# Tuning a helical minibinder against a HigB family toxin

The target is a HigB family toxin of a type II toxin-antitoxin system, from an Acidobacteriota bacterium: MIKVFRFEIIIVVMRIISEKTIRKFWLKNRDAEMAMREWMTAVRQTDWQSFADVRQTFNHADVYKNCTIFDVGGNKYRIIAKINYRKHTVFIRFVLTHDEYGFRHGKHWNFDCE

The starting binder is an 81-residue miniprotein: NMNDTEAEITAQLDRLMVRMARQGSTTEQLAQNPEFKRLKDAFVEAAGGEGAQEKARRLQRRIVNESARLKMKFARERRAQ

Predicted structure:
Amino acid sequence: MIKVFRFEIIIVVMRIISEKTIRKFWLKNRDAEMAMREWMTAVRQTDWQSFADVRQTFNHADVYKNCTIFDVGGNKYRIIAKINYRKHTVFIRFVLTHDEYGFRHGKHWNFDCE
Amino acid sequence: NMNDTEAEITAQLDRLMVRMARQGSTTEQLAQNPEFKRLKDAFVEAAGGEGAQEKARRLQRRIVNESARLKMKFARERRAQ
């Protein structure tokens, strides 16, 4: 005879601040729009408590210092974000093409995602 | 052996999520699926005891995060055809 517990489980999905930054990017990089919309839609359906959870949704995501780096559109684009897991918030810091990311890698990483 | 049972149920849940996502099923259709409900209940029974609520919370997060990945995967596959 197995006793059954009753559980109420609450999920709080991630929000993005600011979608406007991503939209400004694809106005200048029109091929990015579909991939960026897809990325945002996926993020808004997740509940991330740690980077391990991020990797479950985006298995190529990476962490460098306080930044989380997402590959978007295959290898074409990067979104660089600060994630506050307690607040369920993804703060967009930079949206870059692959080439812009390569150029800025050593130079731009002195910028604080804090 | 409790860990093995939980792992087996999780694997069955994963396979069901793949099947339903490939078919284009919505999150609501997954949540209402009788096999899905039975597997979640079986997991809670196998987890048992004091740790069951935290294990169930982790499972639910796994479900939502994996579902987001699968929706992207199969949407991309449909566009490529």

In the starting model, the binder's helix 4 supplies most of the interface. Its first part, together with V44 on helix 3, meets a hydrophobic loop containing the target's F7, I9 and I11. Its middle runs past the target's D47, Q49, Q56 and T57, and its far end reaches the target's A42, F58, E38 and M34.

All structures and changes in binding here are computed by a model, and none is measured. Each trial makes one mutation in the binder and compares it with the running best, which at first is the starting design.

## The middle of helix 4

When R61L is modeled in trial 1, the complex is strongly destabilized. The binder's R61 lies against the target's D47 and Q49, a polar patch suited to a long, positively charged side chain. Leucine has neither the reach nor the charge, which may explain the loss. The variant cannot be placed reliably on the target, so its contacts are unknown.

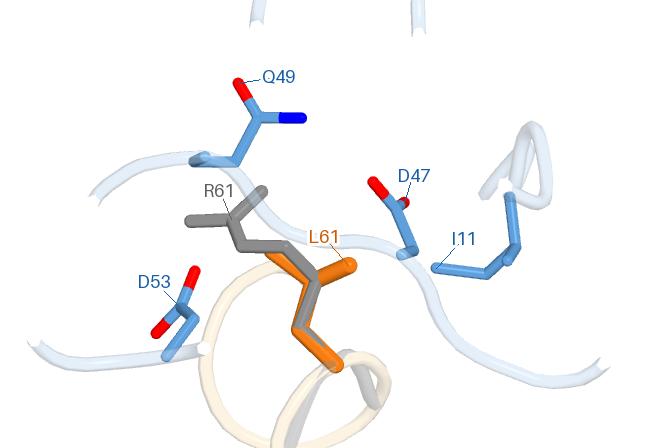
R61L, laid onto the earlier design's pose, with the old side chain in gray, the new one in orange and the target's I11, D47, Q49 and D53 in blue. Each close-up shows one of several predicted models, with close polar atoms joined by dashes; only those that persist from model to model count as bonds in the text.

Trial 2 tests R62Y, whose predicted affinity sinks below the running best. The binder's R62 hydrogen bonds to the target's Q56 through its backbone. Tyrosine keeps that bond and also rests against Q56. Elsewhere, though, the binder's A52 leaves the target's F7, N65 loses its bond to T57, and M72 leaves A42. The ring may be accommodated only by shifting the helix.

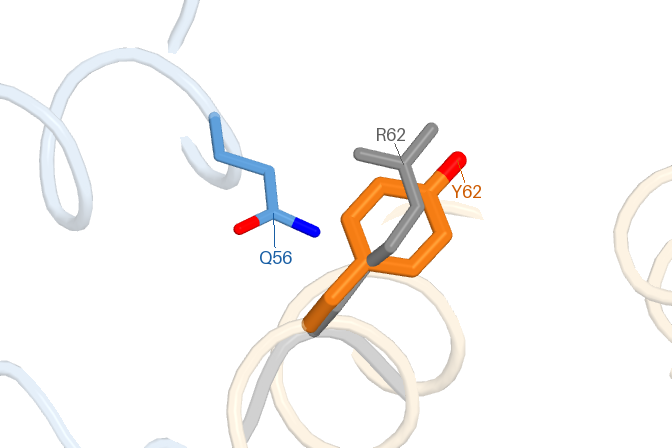
R62Y beside the target's Q56.

Introducing N65K in trial 3 greatly decreases predicted affinity. The binder's N65 hydrogen bonds to the backbone of the target's D47, sits against Q56, and bonds through its own backbone to T57. Asparagine's short, neutral amide can both donate and accept hydrogen bonds, whereas lysine is longer, charged and only a donor. No dependable binding mode emerges, so a mismatch in shape and chemistry is an inference.

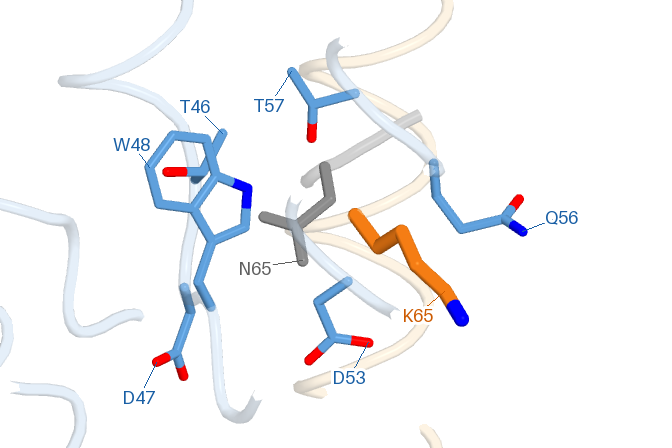
N65K among the target's T46, D47, W48, D53, Q56 and T57.

R61T, in trial 4, produces a large loss in computed binding. Threonine stays against the target's D47 and even hydrogen bonds to it, but lacks arginine's contact with Q49. The binder's N65 and A68 gain contacts with D47 and Q45 respectively, while its A52 and Q53 lose the target's F7 and its R62 loses the bond to Q56. A short polar group seems a poor substitute for a long cationic one.

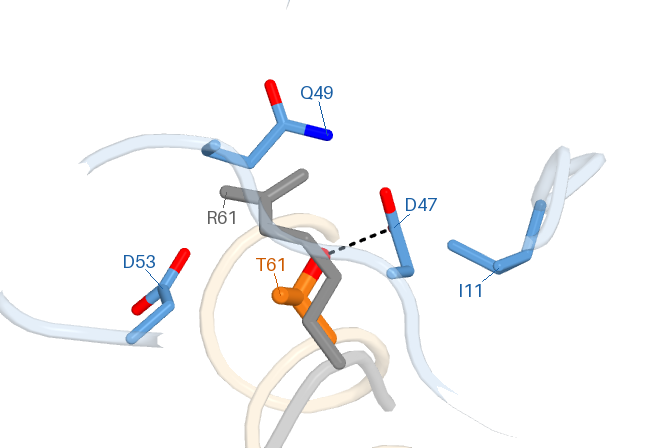
R61T with the target's I11, D47, Q49 and D53.

When A68L is modeled in trial 5, the complex is far less stable. The binder's A68 only grazes the target's A42, Q45, T46 and T57, which can look like room to fill. With leucine there, however, the model finds no convincing way to dock the binder. The space may accommodate little more than a methyl group.

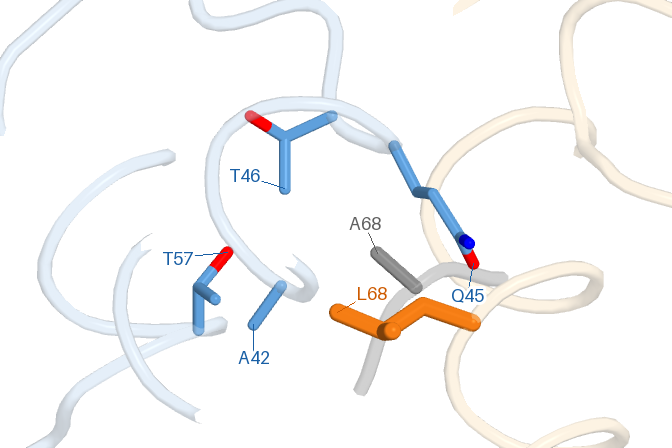
A68L facing the target's A42, Q45, T46 and T57.

The A68K variant of trial 6 has a predicted affinity far below the running best. Lysine is more flexible than leucine and could in principle hydrogen bond to the polar residues around alanine, but its placement on the target is also uncertain. Since a greasy and a charged replacement both fare badly, size is the likeliest shared problem.

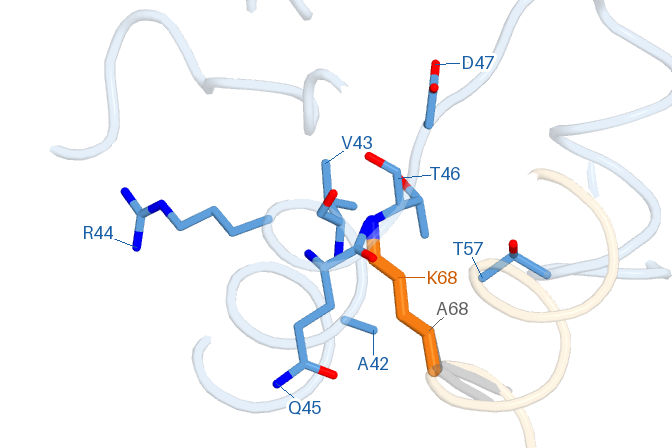
A68K, laid onto the earlier design's pose, near the target's A42, Q45, T46, D47 and T57.

Introducing N65S in trial 7 sharply lowers the expected affinity. Serine is small and polar, but its hydroxyl may be unable to reproduce the amide's bond to the target's D47 backbone. The predicted complex is too uncertain to check this. Taken with N65K, it suggests that excess bulk is not the only way to upset this position.

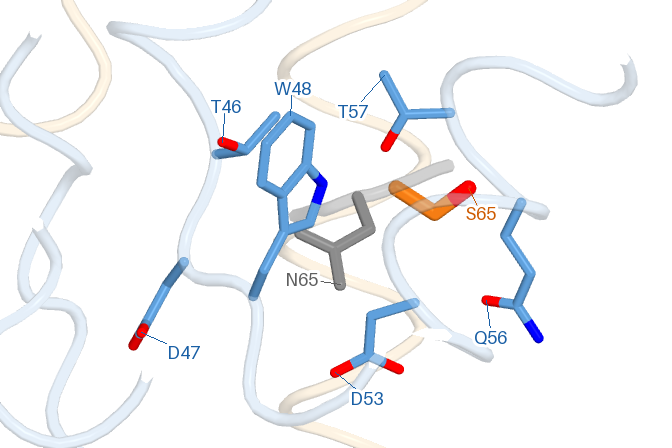
N65S with the target's T46, D47, W48, D53, Q56 and T57.

## Along helix 4 and across to helix 2

R76F, in trial 8, produces essentially no net change in predicted binding, and the running best stays as it is. The binder's R76, near the far end of helix 4, forms a salt bridge with the target's E38. Phenylalanine gives this up and makes no lasting contact of its own. The bridge apparently adds little, perhaps because it competes with water and the binder's R79 also pairs with E38.

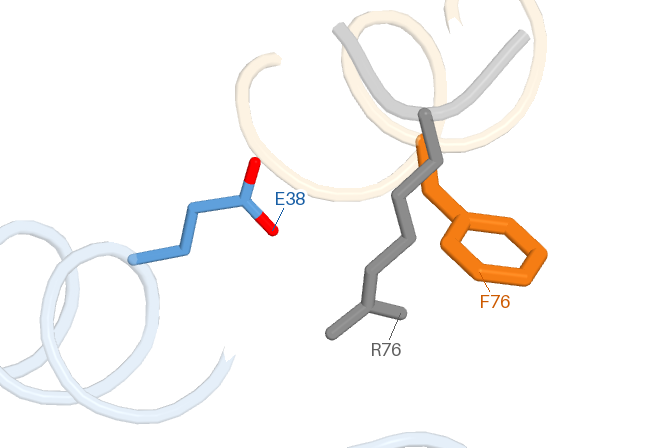
R76F near the target's E38.

When R61Q is modeled in trial 9, the complex is heavily destabilized. Glutamine keeps arginine's contacts with the target's D47 and Q49 and adds a hydrogen bond to D47, while the binder's A52 loses touch with the target's F7. Those modest changes hardly explain so large a drop. Leucine, threonine and glutamine are all neutral and shorter than arginine, so charge or reach probably matters beside the target's acidic D47 and D53.

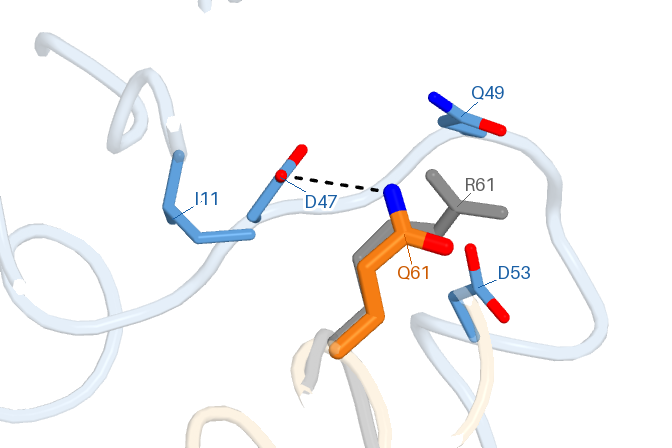
R61Q alongside the target's I11, D47, Q49 and D53.

Trial 10 tests E28R, whose predicted affinity rises above the running best, and the mutation is carried forward. Position 28 is on the binder's helix 2, and neither glutamate nor arginine holds a consistent contact with the target. Its neighbor T27, however, now touches the target's I11 and forms hydrogen bonds with Q45. In exchange, the binder's A52 leaves F7 and its R62 loses the backbone bond to Q56. The benefit looks indirect: reversing the charge may let helix 2 settle closer to the target.

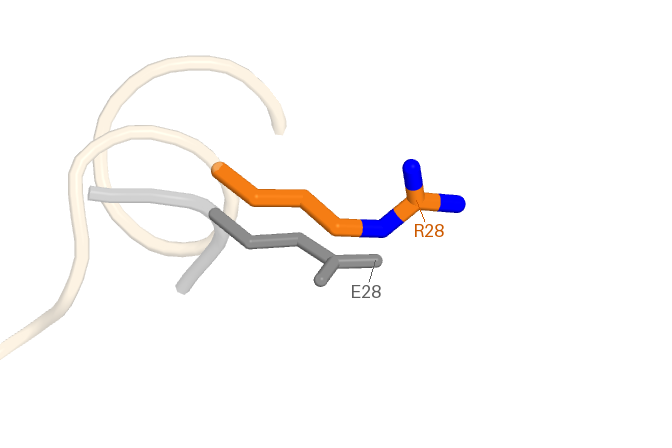
E28R, with the old binder laid onto the new pose and no target residue near enough to be drawn.

Introducing N65I in trial 11 decreases computed affinity by a wide margin. In the new running best, the binder's N65 retains its bonds to the target's D47 and T57, and also touches W48 and hydrogen bonds to Q56. Isoleucine is of similar size, but its branched side chain cannot hydrogen bond, and the model yields no trustworthy arrangement of the complex. Leaving the target's polar groups without a partner is a plausible cost.

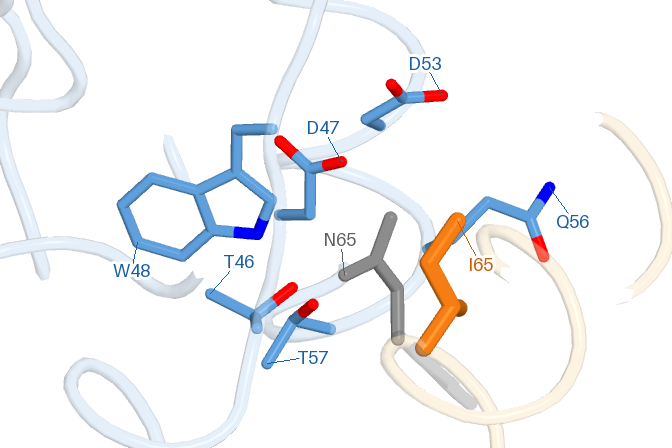
N65I amid the target's T46, D47, W48, D53, Q56 and T57.

M72I, in trial 12, produces no appreciable change in modeled binding and is not kept. The binder's M72, on helix 4, nestles against the target's E38, A42 and F58, and isoleucine touches the same residues. This partly hydrophobic patch seems to accept either a flexible or a branched nonpolar side chain.

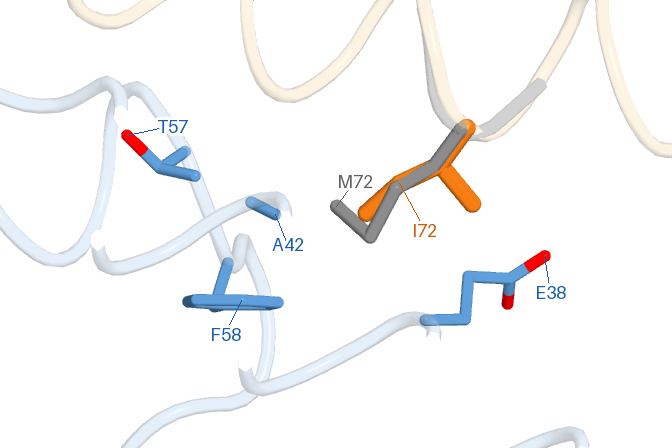
M72I against the target's E38, A42, T57 and F58.

## Helix 3 and the loop around F7

When K40M is modeled in trial 13, the complex is stabilized, and this variant becomes the running best, with E28R retained. The binder's K40, on helix 3, only brushes the target's F7, E8 and I9, whereas methionine settles against F7. Nearby, the binder's D41 and Q53 gain hydrogen bonds to the backbones of the target's F7 and R6 respectively, and its R57 comes to lie on F7. Methionine offers a similar length without the charge, so it probably suits the aromatic ring better and helps seat the whole loop.

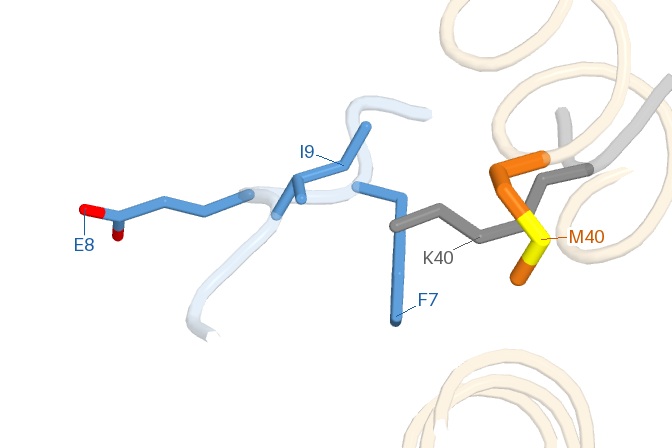
K40M next to the target's F7, E8 and I9.

The F36Y variant of trial 14 probably stays level with the running best in predicted affinity, and is set aside. Either ring at this helix 3 position leans on the target's I9, and the added hydroxyl gains no bond to the target. The binder's V44 picks up a contact with the target's F5, while its T27 and E66 lose some contact with Q45 and Q56 respectively. These shifts may simply cancel.

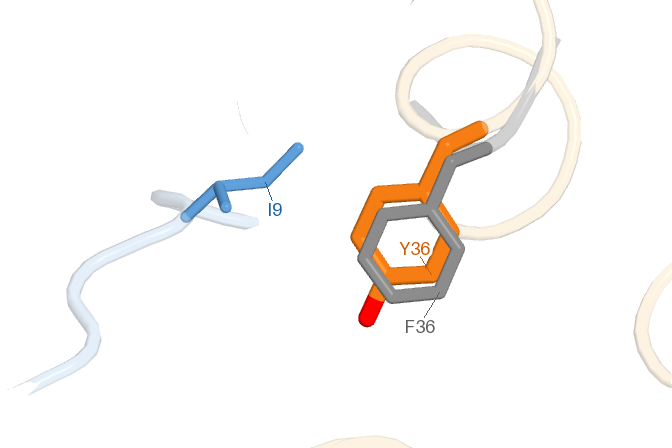
F36Y beside the target's I9.

## Helix 4 opposite E38 and Q56

Introducing R76H in trial 15 leaves the expected affinity about unchanged, so arginine stays. Histidine remains against the target's E38, with a hydrogen bond in place of the salt bridge. Together with R76F, this suggests that the position is tolerant and that its charge contributes little.

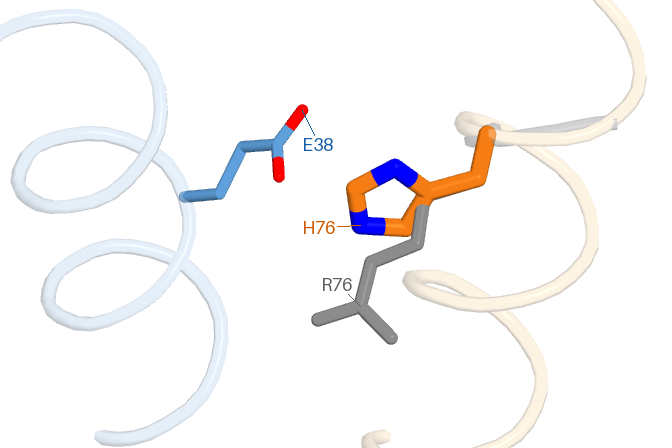
R76H with the target's E38.

N65E, in trial 16, produces a steep loss in predicted binding. Glutamate keeps much of asparagine's environment: it bonds to the target's D47 backbone, touches T46, W48 and Q56, and hydrogen bonds to W48 and T57. But the bond to Q56 disappears, the binder's E66 and R69 also let go of Q56, and its M72 leaves E38. A longer, negative side chain near the target's D47 and D53 may be costly however well connected it looks.

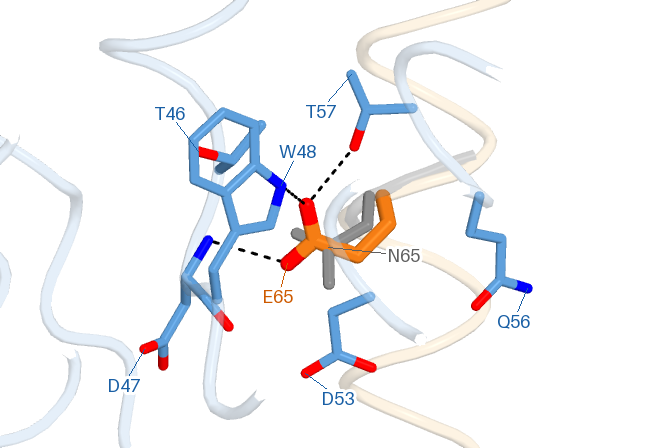
N65E surrounded by the target's T46, D47, W48, D53, Q56 and T57.

When N65R is modeled in trial 17, the complex is markedly destabilized. Arginine keeps a bond to the target's Q56 and forms a salt bridge with D53, but abandons asparagine's contacts with D47, W48 and T57. The binder's R61 loses the bridge it makes to D53 in the running best, so the new pairing merely replaces an old one. The binder's R62 and E66 also leave Q56, while its A68 and K71 gain contact with Q45. Across all the replacements at position 65, the simplest reading is that asparagine's particular length and neutral amide fit this spot.

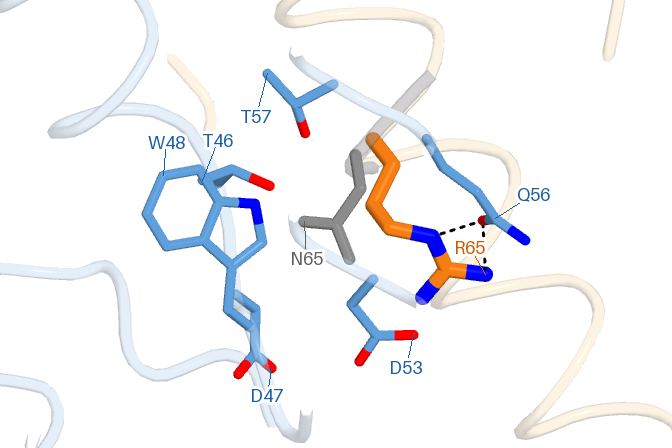
N65R among the target's T46, D47, W48, D53, Q56 and T57.

## What the target wants from a binder

The best design overall carries E28R and K40M. Its modeled interface is confident, and its predicted binding is far better than that of the starting design: NMNDTEAEITAQLDRLMVRMARQGSTTRQLAQNPEFKRLMDAFVEAAGGEGAQEKARRLQRRIVNESARLKMKFARERRAQ

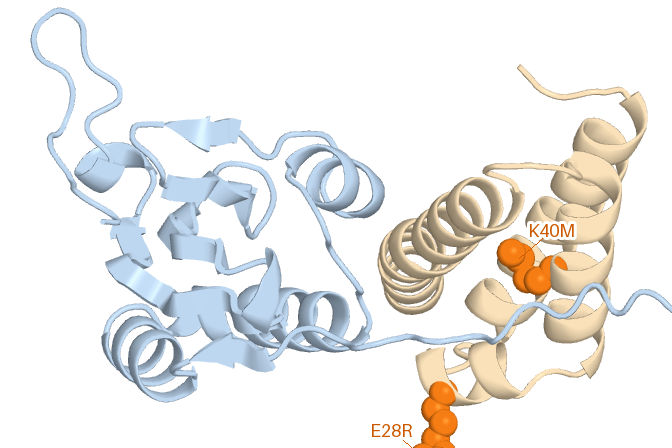
The whole final complex, with the target in pale blue, the binder in pale orange and the side chains that differ from the start as orange spheres.

The predictions favor leaving the middle of the binder's helix 4 intact. Position 65 wants asparagine, bonded to the target's D47 backbone and Q56. Position 61 wants arginine's length and charge beside D47, Q49 and D53. Position 68 favors the small alanine, and position 62 does better with arginine than with tyrosine.

The predicted gains lie on the neighboring helices. The binder's position 40 favors nonpolar methionine over lysine against the target's F7, with D41, Q53, R57 and Q60 bonding to that loop's backbone. Position 28 favors arginine over glutamate, apparently by helping T27 engage the target's Q45 and I11. Other places are more forgiving: position 36 accepts phenylalanine or tyrosine, position 72 methionine or isoleucine, and position 76 arginine, histidine or phenylalanine.

The changes to avoid, on these predictions, are enlarging A68, shortening and neutralizing R61, and replacing N65, even when the replacement offers a new hydrogen bond or salt bridge.